# Fitting a minibinder to a HEPN domain protein

A phenylalanine sits among leucines and alanines on the helical surface of this target, the pEK499-p136 HEPN domain-containing protein from Hyphomicrobiales. Beside that greasy patch lie serine and threonine hydroxyls, with charged residues around the rim.

Target sequence: MGSPRQFSREIPKRANRLIKELYDNLPESEDRPFKLKATFLLSAATSIISVPYERSAKNKEHLGDEDHAESIRQATQSAKPISGSSFYSGTWRYYRLDKGQGFPQLATEGFPTAVLEGLQGEDAIDNARAMSCRLFFSNLRNALSHGSVFYLDSDGNSGEDIQVNRFGFVSTDLDKRRKVIGLHIQTVTMAEFRGFLTEWVNWLTNLGNTSSQG

Starting minibinder, 68 residues: MRRALRQLRKIMRAPEPTAEDLRALILAFREDFAAIDDPSSPEGRAAHRQGFRFLQQGFLRVLAYNNN

The two are predicted to dock like this:
């Protein structure tokens, strides 16, 4: 049994092409603005983020993406700040909710005041820029895989009645014994997330090129 | 999410699923999503999450096909 060659780059490339072909022409209802487009984008993002992240891990070297696996691993799993990466784009915000602050019922109660204030605070952008590549990508992958993505309005409020402006990606922070000790919360606008996906796909696509394409 | 599930099953059974099959799934989800009476209810939120998972599965199936 063989794995498809270069799946770590081919799946994201194909997904981004389908986004370009379909996204702008998807209809929206006045009752639920941007929710179809948002849901489509998140579905495609799962393939764009998770496939290269999962297939480049050292315990997945048997999958045969060896041409560029180390470069992809370094880009998605290094301890270096994500803001140093050439594909980092958009204004991301990050807040870590400590378990000692209480764990809210996010699906029913939305983001509590502490989270909203943390994400709107002066440090939230710098904290996102300082996330390691590993934390940045693992949080995105985990949120997409577990369905812990929240549609948010421009103020960061969640709910089914809002006009979607931002995504909130939420994942658990675990200790060495796999006990939940906090939540990682990243936000970005829907438009900026689309732009980030494009920059990431461009970076992946250019790994095989020796010429400048910039 | 009855229409979306039906279309997903067609995609999963298809020997060579295409982008048009994925478009049909997206439109089926749109119809099911528009038909939700109260999207903020627990049932409405669960239906939306189910549709999201169907789109993820259909997308990956179409994109992972080796002959593309």
């Amino acid at each position: 049994m063989g794995s498809p060659r270069q799946f770590s780059r081919e799946i994201p490339k194909r997904a981004n092409r389908l986004i370009k072909e379909l996204y702008d022409n998807l209809p929206e209802s006045e009752d639920r603005p941007f929710k179809l487009k948002a849901t489509f984008l998140l579905s495609a993002a799962t393939s764009i983020i998770s496939v290269p992240y999962e297939r480049s891990a050292k315990n997945k070297e048997h999958l045969g993406d060896e041409d560029h696996a180390e470069s992809i691993r370094q880009a998605t799993q290094s301890a270096k700040p994500i803001s140093g990466s050439s594909f980092y784009s958009g204004t991301w915000r990050y807040y870590r909710l400590d378990k000692g602050q209480g764990f809210p019922q996010l699906a029913t109660e939305g983001f509590p005041t502490a989270v909203l204030e943390g994400l709107q605070g002066e440090d939230a952008i710098d904290n996102a820029r300082a996330m390691s590549c590993r934390l940045f990508f693992s949080n995105l992958r985990n949120a997409l895989s577990h369905g812990s993505v929240f549609y948010l309005d421009s103020d960061g409020n969640s709910g089914e009645d809002i006009q979607v402006n931002r995504f909130g990606f939420v994942s658990t922070d675990l200790d060495k014994r796999r006990k939940v000790i906090g939540l990682h919360i990243q936000t970005v606008t829907m438009a900026e997330f689309r732009g980030f996906l494009t920059e990431w796909v461009n970076w992946l696509t250019n790994l095989g090129n020796t010429s400048s394409q910039g | 999410m009855r229409r979306a599930l039906r279309q997903l099953r067609k995609i999963m059974r298809a020997p060579e699923p295409t982008a048009e099959d994925l478009r049909a799934l997206i439109l089926a989800f749109r119809e099911d999503f528009a038909a939700i009476d109260d999207p903020s209810s627990p049932e409405g939120r669960a239906a939306h999450r189910q549709g999201f998972r169907f789109l993820q599965q259909g997308f990956l199936r179409v994109l992972a096909y080796n002959n593309n």

That phenylalanine is target F40, and the starting binder met it with I26 from helix 2 and F59 from helix 3. Each candidate below was compared with the parent sequence, meaning the best design up to that point. All structures, and all verdicts on whether binding rose, fell or held steady, were computed rather than measured.

## 1. L22W

Binder L22, in helix 2, only grazed target L18. Replacing it with tryptophan was predicted to disfavor complex formation. The candidate had no reliable binding pose, so its contacts offered no explanation, though the large indole may have been hard to accommodate.

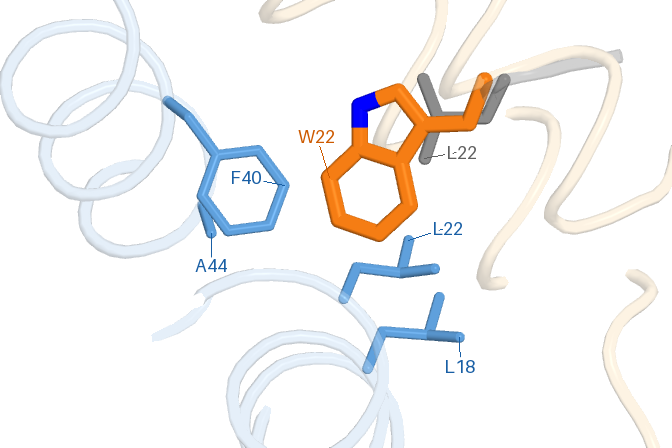
L22W near target L18, L22, F40 and A44, with the old side chain in gray, the new one in orange and target residues in blue. The close-ups each come from a single predicted structure, whose polar contacts are dashed; the text counts only contacts that most of the models share.

## 2. I36E+L63I

The backbone of binder loop residue I36 hydrogen-bonded to target R32. In helix 3, L63 lay against target I11, R14 and A15, with a backbone hydrogen bond to R14. The double mutation gave a predicted loss of affinity. No dependable pose emerged, and either change could have been responsible.

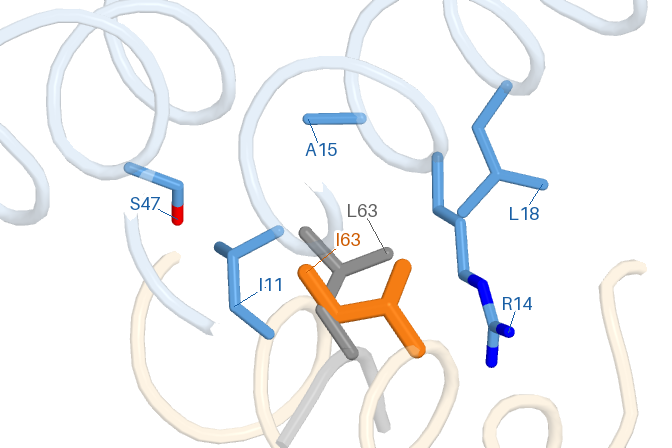
L63I beside target I11, R14, A15 and L18.

## 3. F33H+Q56M

Binder F33, in helix 2, touched target K35 and made a backbone hydrogen bond to R32. Binder Q56, in helix 3, rested on target S43 and hydrogen-bonded to T46 and the backbone of L144. With both replaced, predicted binding went down, and the binder could not be placed with confidence. Methionine lacks glutamine's hydrogen-bonding amide, a plausible cost, but F33H may also have contributed.

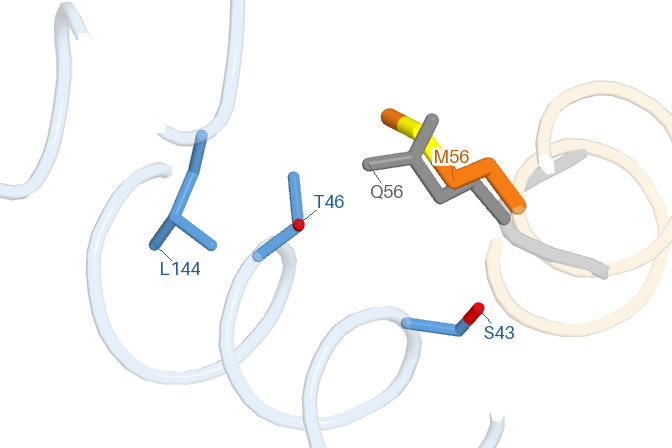
Q56M with target S43, T46 and L144.

## 4. L63A

This candidate trimmed the leucine that met target I11, R14 and A15 down to a methyl group. Introduced into the parent sequence, the mutation tightened modelled binding substantially, and it was carried forward.

A63 touched only target A15, but contacts appeared elsewhere: binder A19 and L22 reached target L22, and binder V62 reached target L18. Binder S40 lost its contact with target E160, and H48 its hydrogen bond to target T39. The leucine may have acted as a wedge, keeping neighboring surfaces apart.

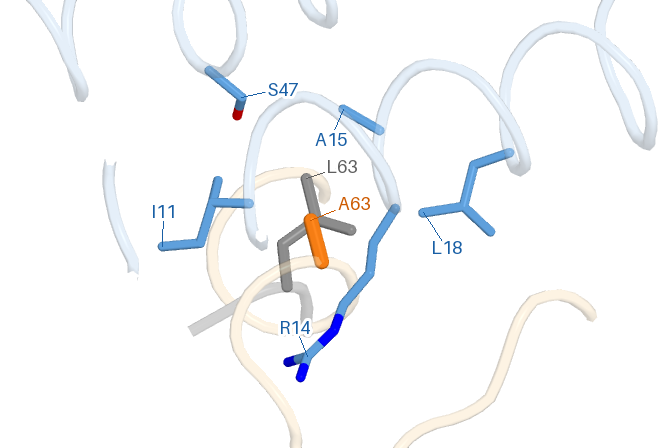
L63A among target I11, R14, A15 and L18.

## 5. A63D+Y65K

Binder A63 sat against target A15, while loop residue Y65 made a backbone hydrogen bond to target R14. In the prediction, this variant behaved as a severely compromised binder.

D63 contacted target I11, R14, A15 and L18, K65 found no lasting partner, and binder A64 lost target I11. Burying a carboxylate among mostly nonpolar residues is costly and could explain the drop, although the two mutations were not tested separately.

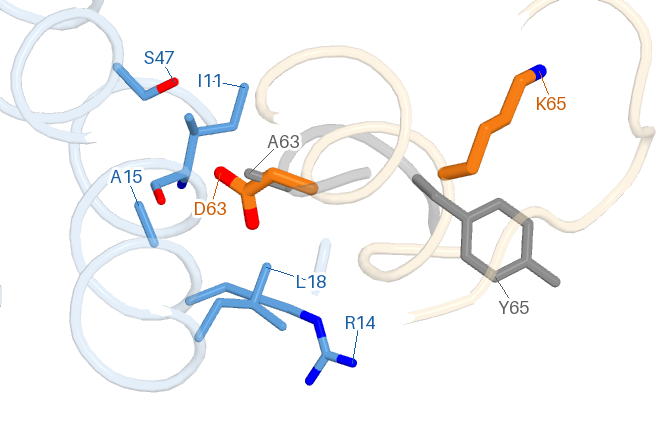
A63D+Y65K with target I11, R14, A15 and L18.

## 6. Q56L

Binder Q56 nestled against target S43 and T46, hydrogen-bonding to T46 and the L144 backbone. Under Q56L, computed affinity moved sharply downward. There was no trustworthy pose to inspect, but leucine's side chain can form neither bond, which suggested that the amide mattered.

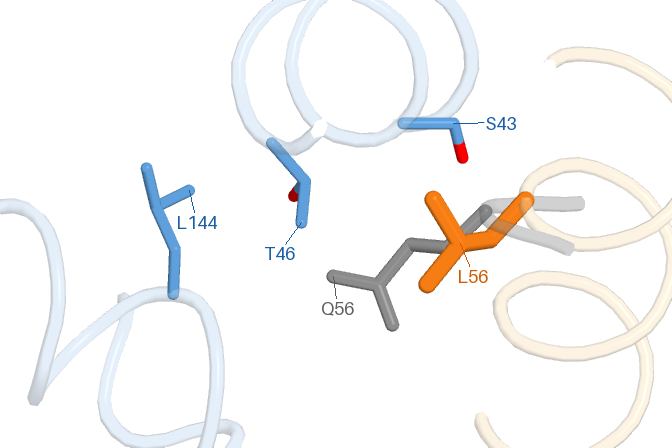
Q56L facing target S43, T46 and L144.

## 7. Q56F

Here an aromatic ring replaced the same glutamine, with its links to target T46 and L144. The mutation was expected to strongly disfavor complex formation. F56 leaned on target T46 and S47 without either hydrogen bond, so packing apparently could not make up for the missing polar interactions.

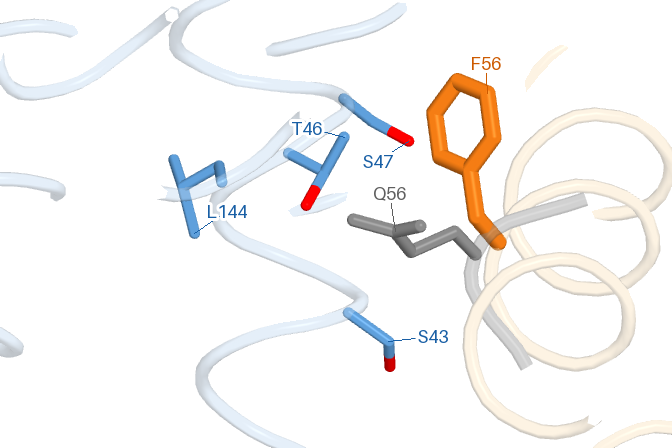
Q56F near target S43, T46, S47 and L144.

## 8. R45F+L55H

Both positions lay in binder helix 3, where R45 touched target A107 and L55 just brushed target T39 and S43. The variant showed a large predicted loss of affinity. With no convincing pose, the cause remained unclear, as did each mutation's share in it.

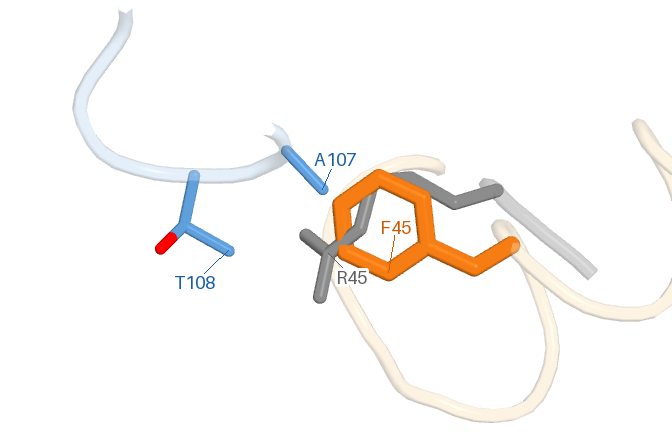
R45F next to target A107 and T108.

## 9. A19K+R23Y

In binder helix 2, A19 rested on target L22, and R23 made only glancing contact with target L22 and N25. Predicted binding went up, and both mutations joined L63A in the parent sequence.

K19 formed a salt bridge with target E21. Y23 lay against target L26 and hydrogen-bonded to the backbone of N25. Elsewhere, binder R30 reached target P27, and the A64 backbone bonded to target R14. Both new side chains seemed to suit this edge of the site, but neither could be credited alone.

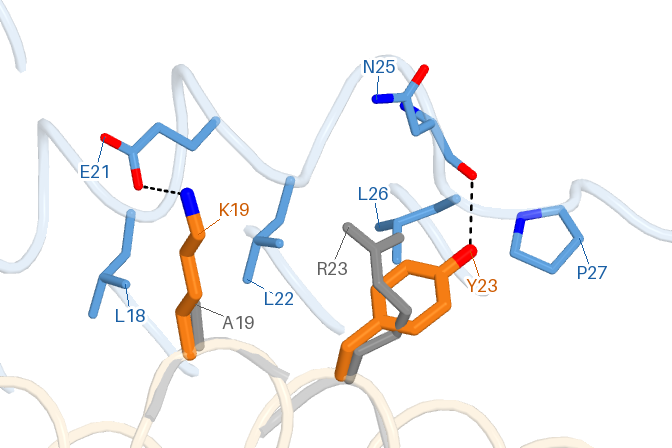
A19K+R23Y alongside target E21, L22, N25, L26 and P27.

## 10. A64Y

Binder A64, at the end of helix 3, touched target I11 and hydrogen-bonded through its backbone to R14. Built into the parent sequence, A64Y roughly preserved predicted binding, and it was not kept.

The tyrosine retained those interactions, spread over target S3, P4 and F7, and hydrogen-bonded to S3, while binder L60 lost target I11. The broader footprint brought no clear gain, and the contacts did not establish why.

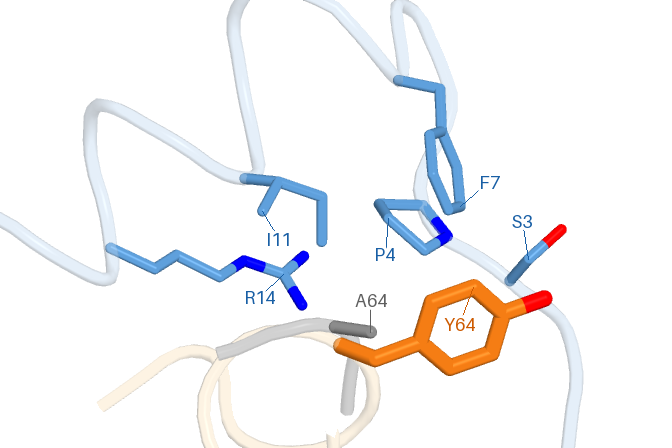
A64Y with target S3, P4, F7, I11 and R14.

## 11. A64I

The same alanine, beside target I11 and R14, became isoleucine. This variant behaved computationally much like the parent sequence, so alanine stayed. I64 made the same contacts, suggesting that the position had room for bulk without needing it.

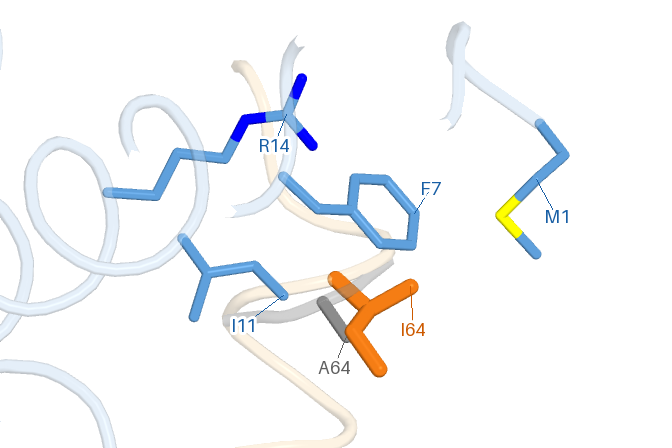
A64I near target M1, F7, I11 and R14.

## 12. K19R+F59R

Binder K19 paired with target E21, and F59 sat among target A15, L18, F40 and A44. With arginine at both positions, modelled affinity fell steeply, and no credible pose remained. K19R conserved a charge whereas F59R brought one to a nonpolar patch, making F59R the likelier, though unproven, cause.

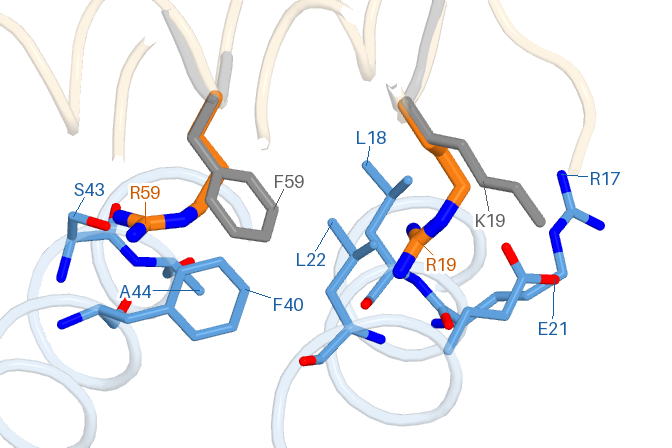
K19R+F59R laid onto the earlier design's pose, near target L18, E21, F40 and A44.

## 13. P39T

Binder P39, in the loop between helices 2 and 3, touched target E160. Threonine there was predicted to leave complex formation essentially unaffected, and proline was retained. The new residue hydrogen-bonded to E160, but such a bond may simply have replaced one with water.

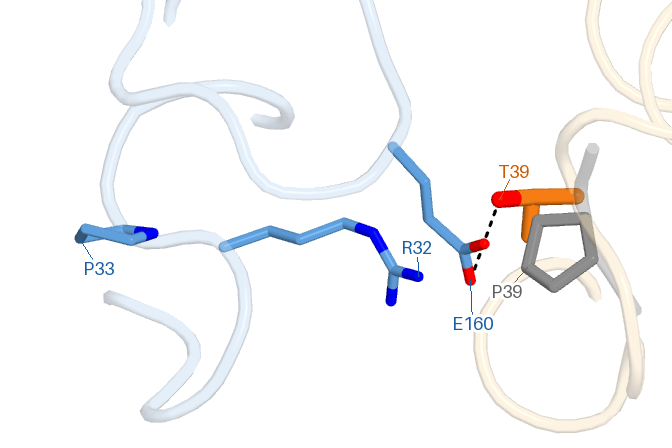
P39T beside target R32, P33 and E160.

## 14. Q56H

Binder Q56 still touched target S43 and bonded to T46 and the L144 backbone. Histidine brought a large loss in predicted affinity.

H56 pressed on target T46 and hydrogen-bonded to S47 instead, while binder A63 and A64 lost their packing against target A15 and I11. Polarity alone seemed insufficient: glutamine probably had the reach and geometry to satisfy both of its partners at once.

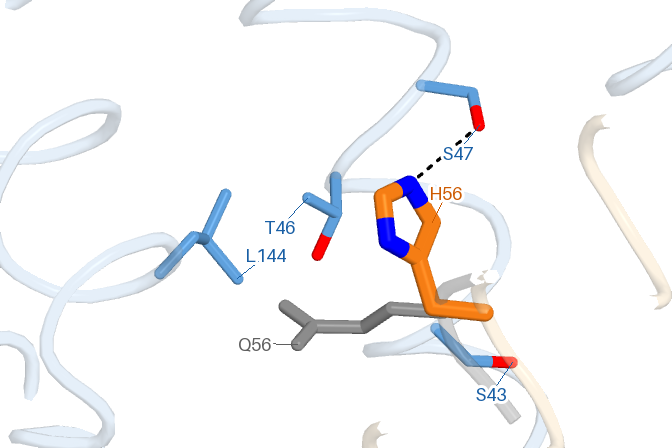
Q56H among target S43, T46, S47 and L144.

## 15. F59V

Valine replaced the binder phenylalanine that contacted target A15, L18, F40 and A44. Predicted binding went up, and this candidate became the parent sequence.

V59 kept only target F40 and A44. However, binder L22 gained contact with target L18, and F52 with target T39, while the backbone hydrogen bond to target R14 shifted from A64 to A63. As at position 63, a smaller nonpolar residue may have let the helices settle more comfortably.

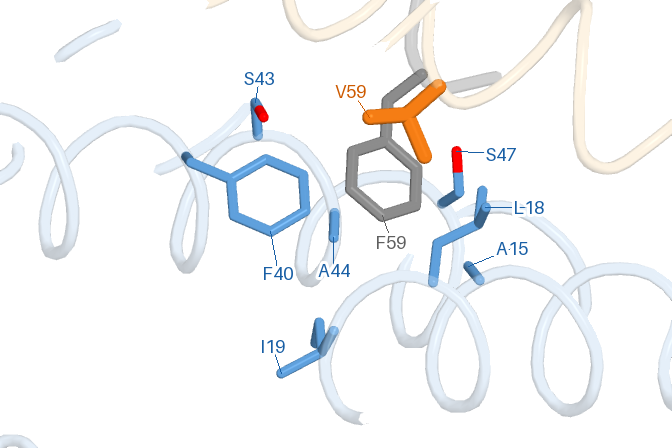
F59V with target A15, L18, F40 and A44.

## The best design

The best design carried A19K+R23Y+F59V+L63A. It was predicted to bind far better than the starting sequence, with a confidently modelled interface.

Final sequence: MRRALRQLRKIMRAPEPTKEDLYALILAFREDFAAIDDPSSPEGRAAHRQGFRFLQQGVLRVAAYNNN

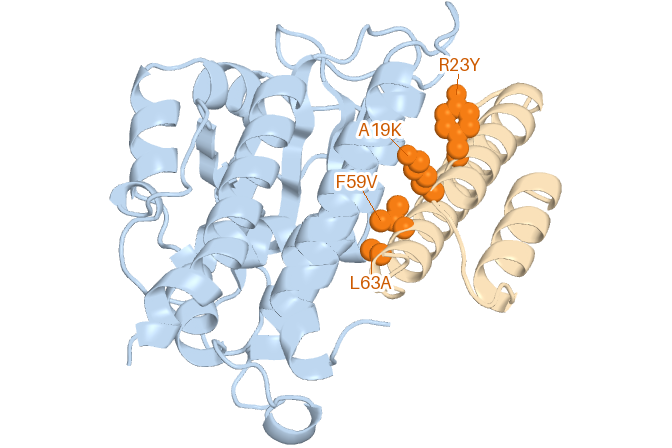
The whole final complex, with the target in pale blue, the binder in pale orange and side chains that differ from the start as orange spheres.

## What this target wants

The predictions favored a nonpolar core spread across two binder helices. In helix 2, L22, I26 and F29 covered target L18, L22, L36 and F40. In helix 3, F52 met target T39, L42 and S43, with H48 hydrogen-bonding nearby to target T39 and Y151. Compact nonpolar side chains did best at two positions: valine at 59, against target F40 and A44, and especially alanine at 63, against target A15.

The clearest polar preference was glutamine at binder position 56, bridging target T46 and the L144 backbone. At the rim, lysine at 19 and tyrosine at 23 were favored as a pair, facing target E21, N25 and L26. Binder positions 39 and 64 tolerated the changes tried without benefiting.

The predictions argued against replacing Q56, even with polar histidine, and against tryptophan at 22 or leucine at 63. More tentatively, since the evidence came from double mutations, they favored keeping charge away from binder positions 59 and 63.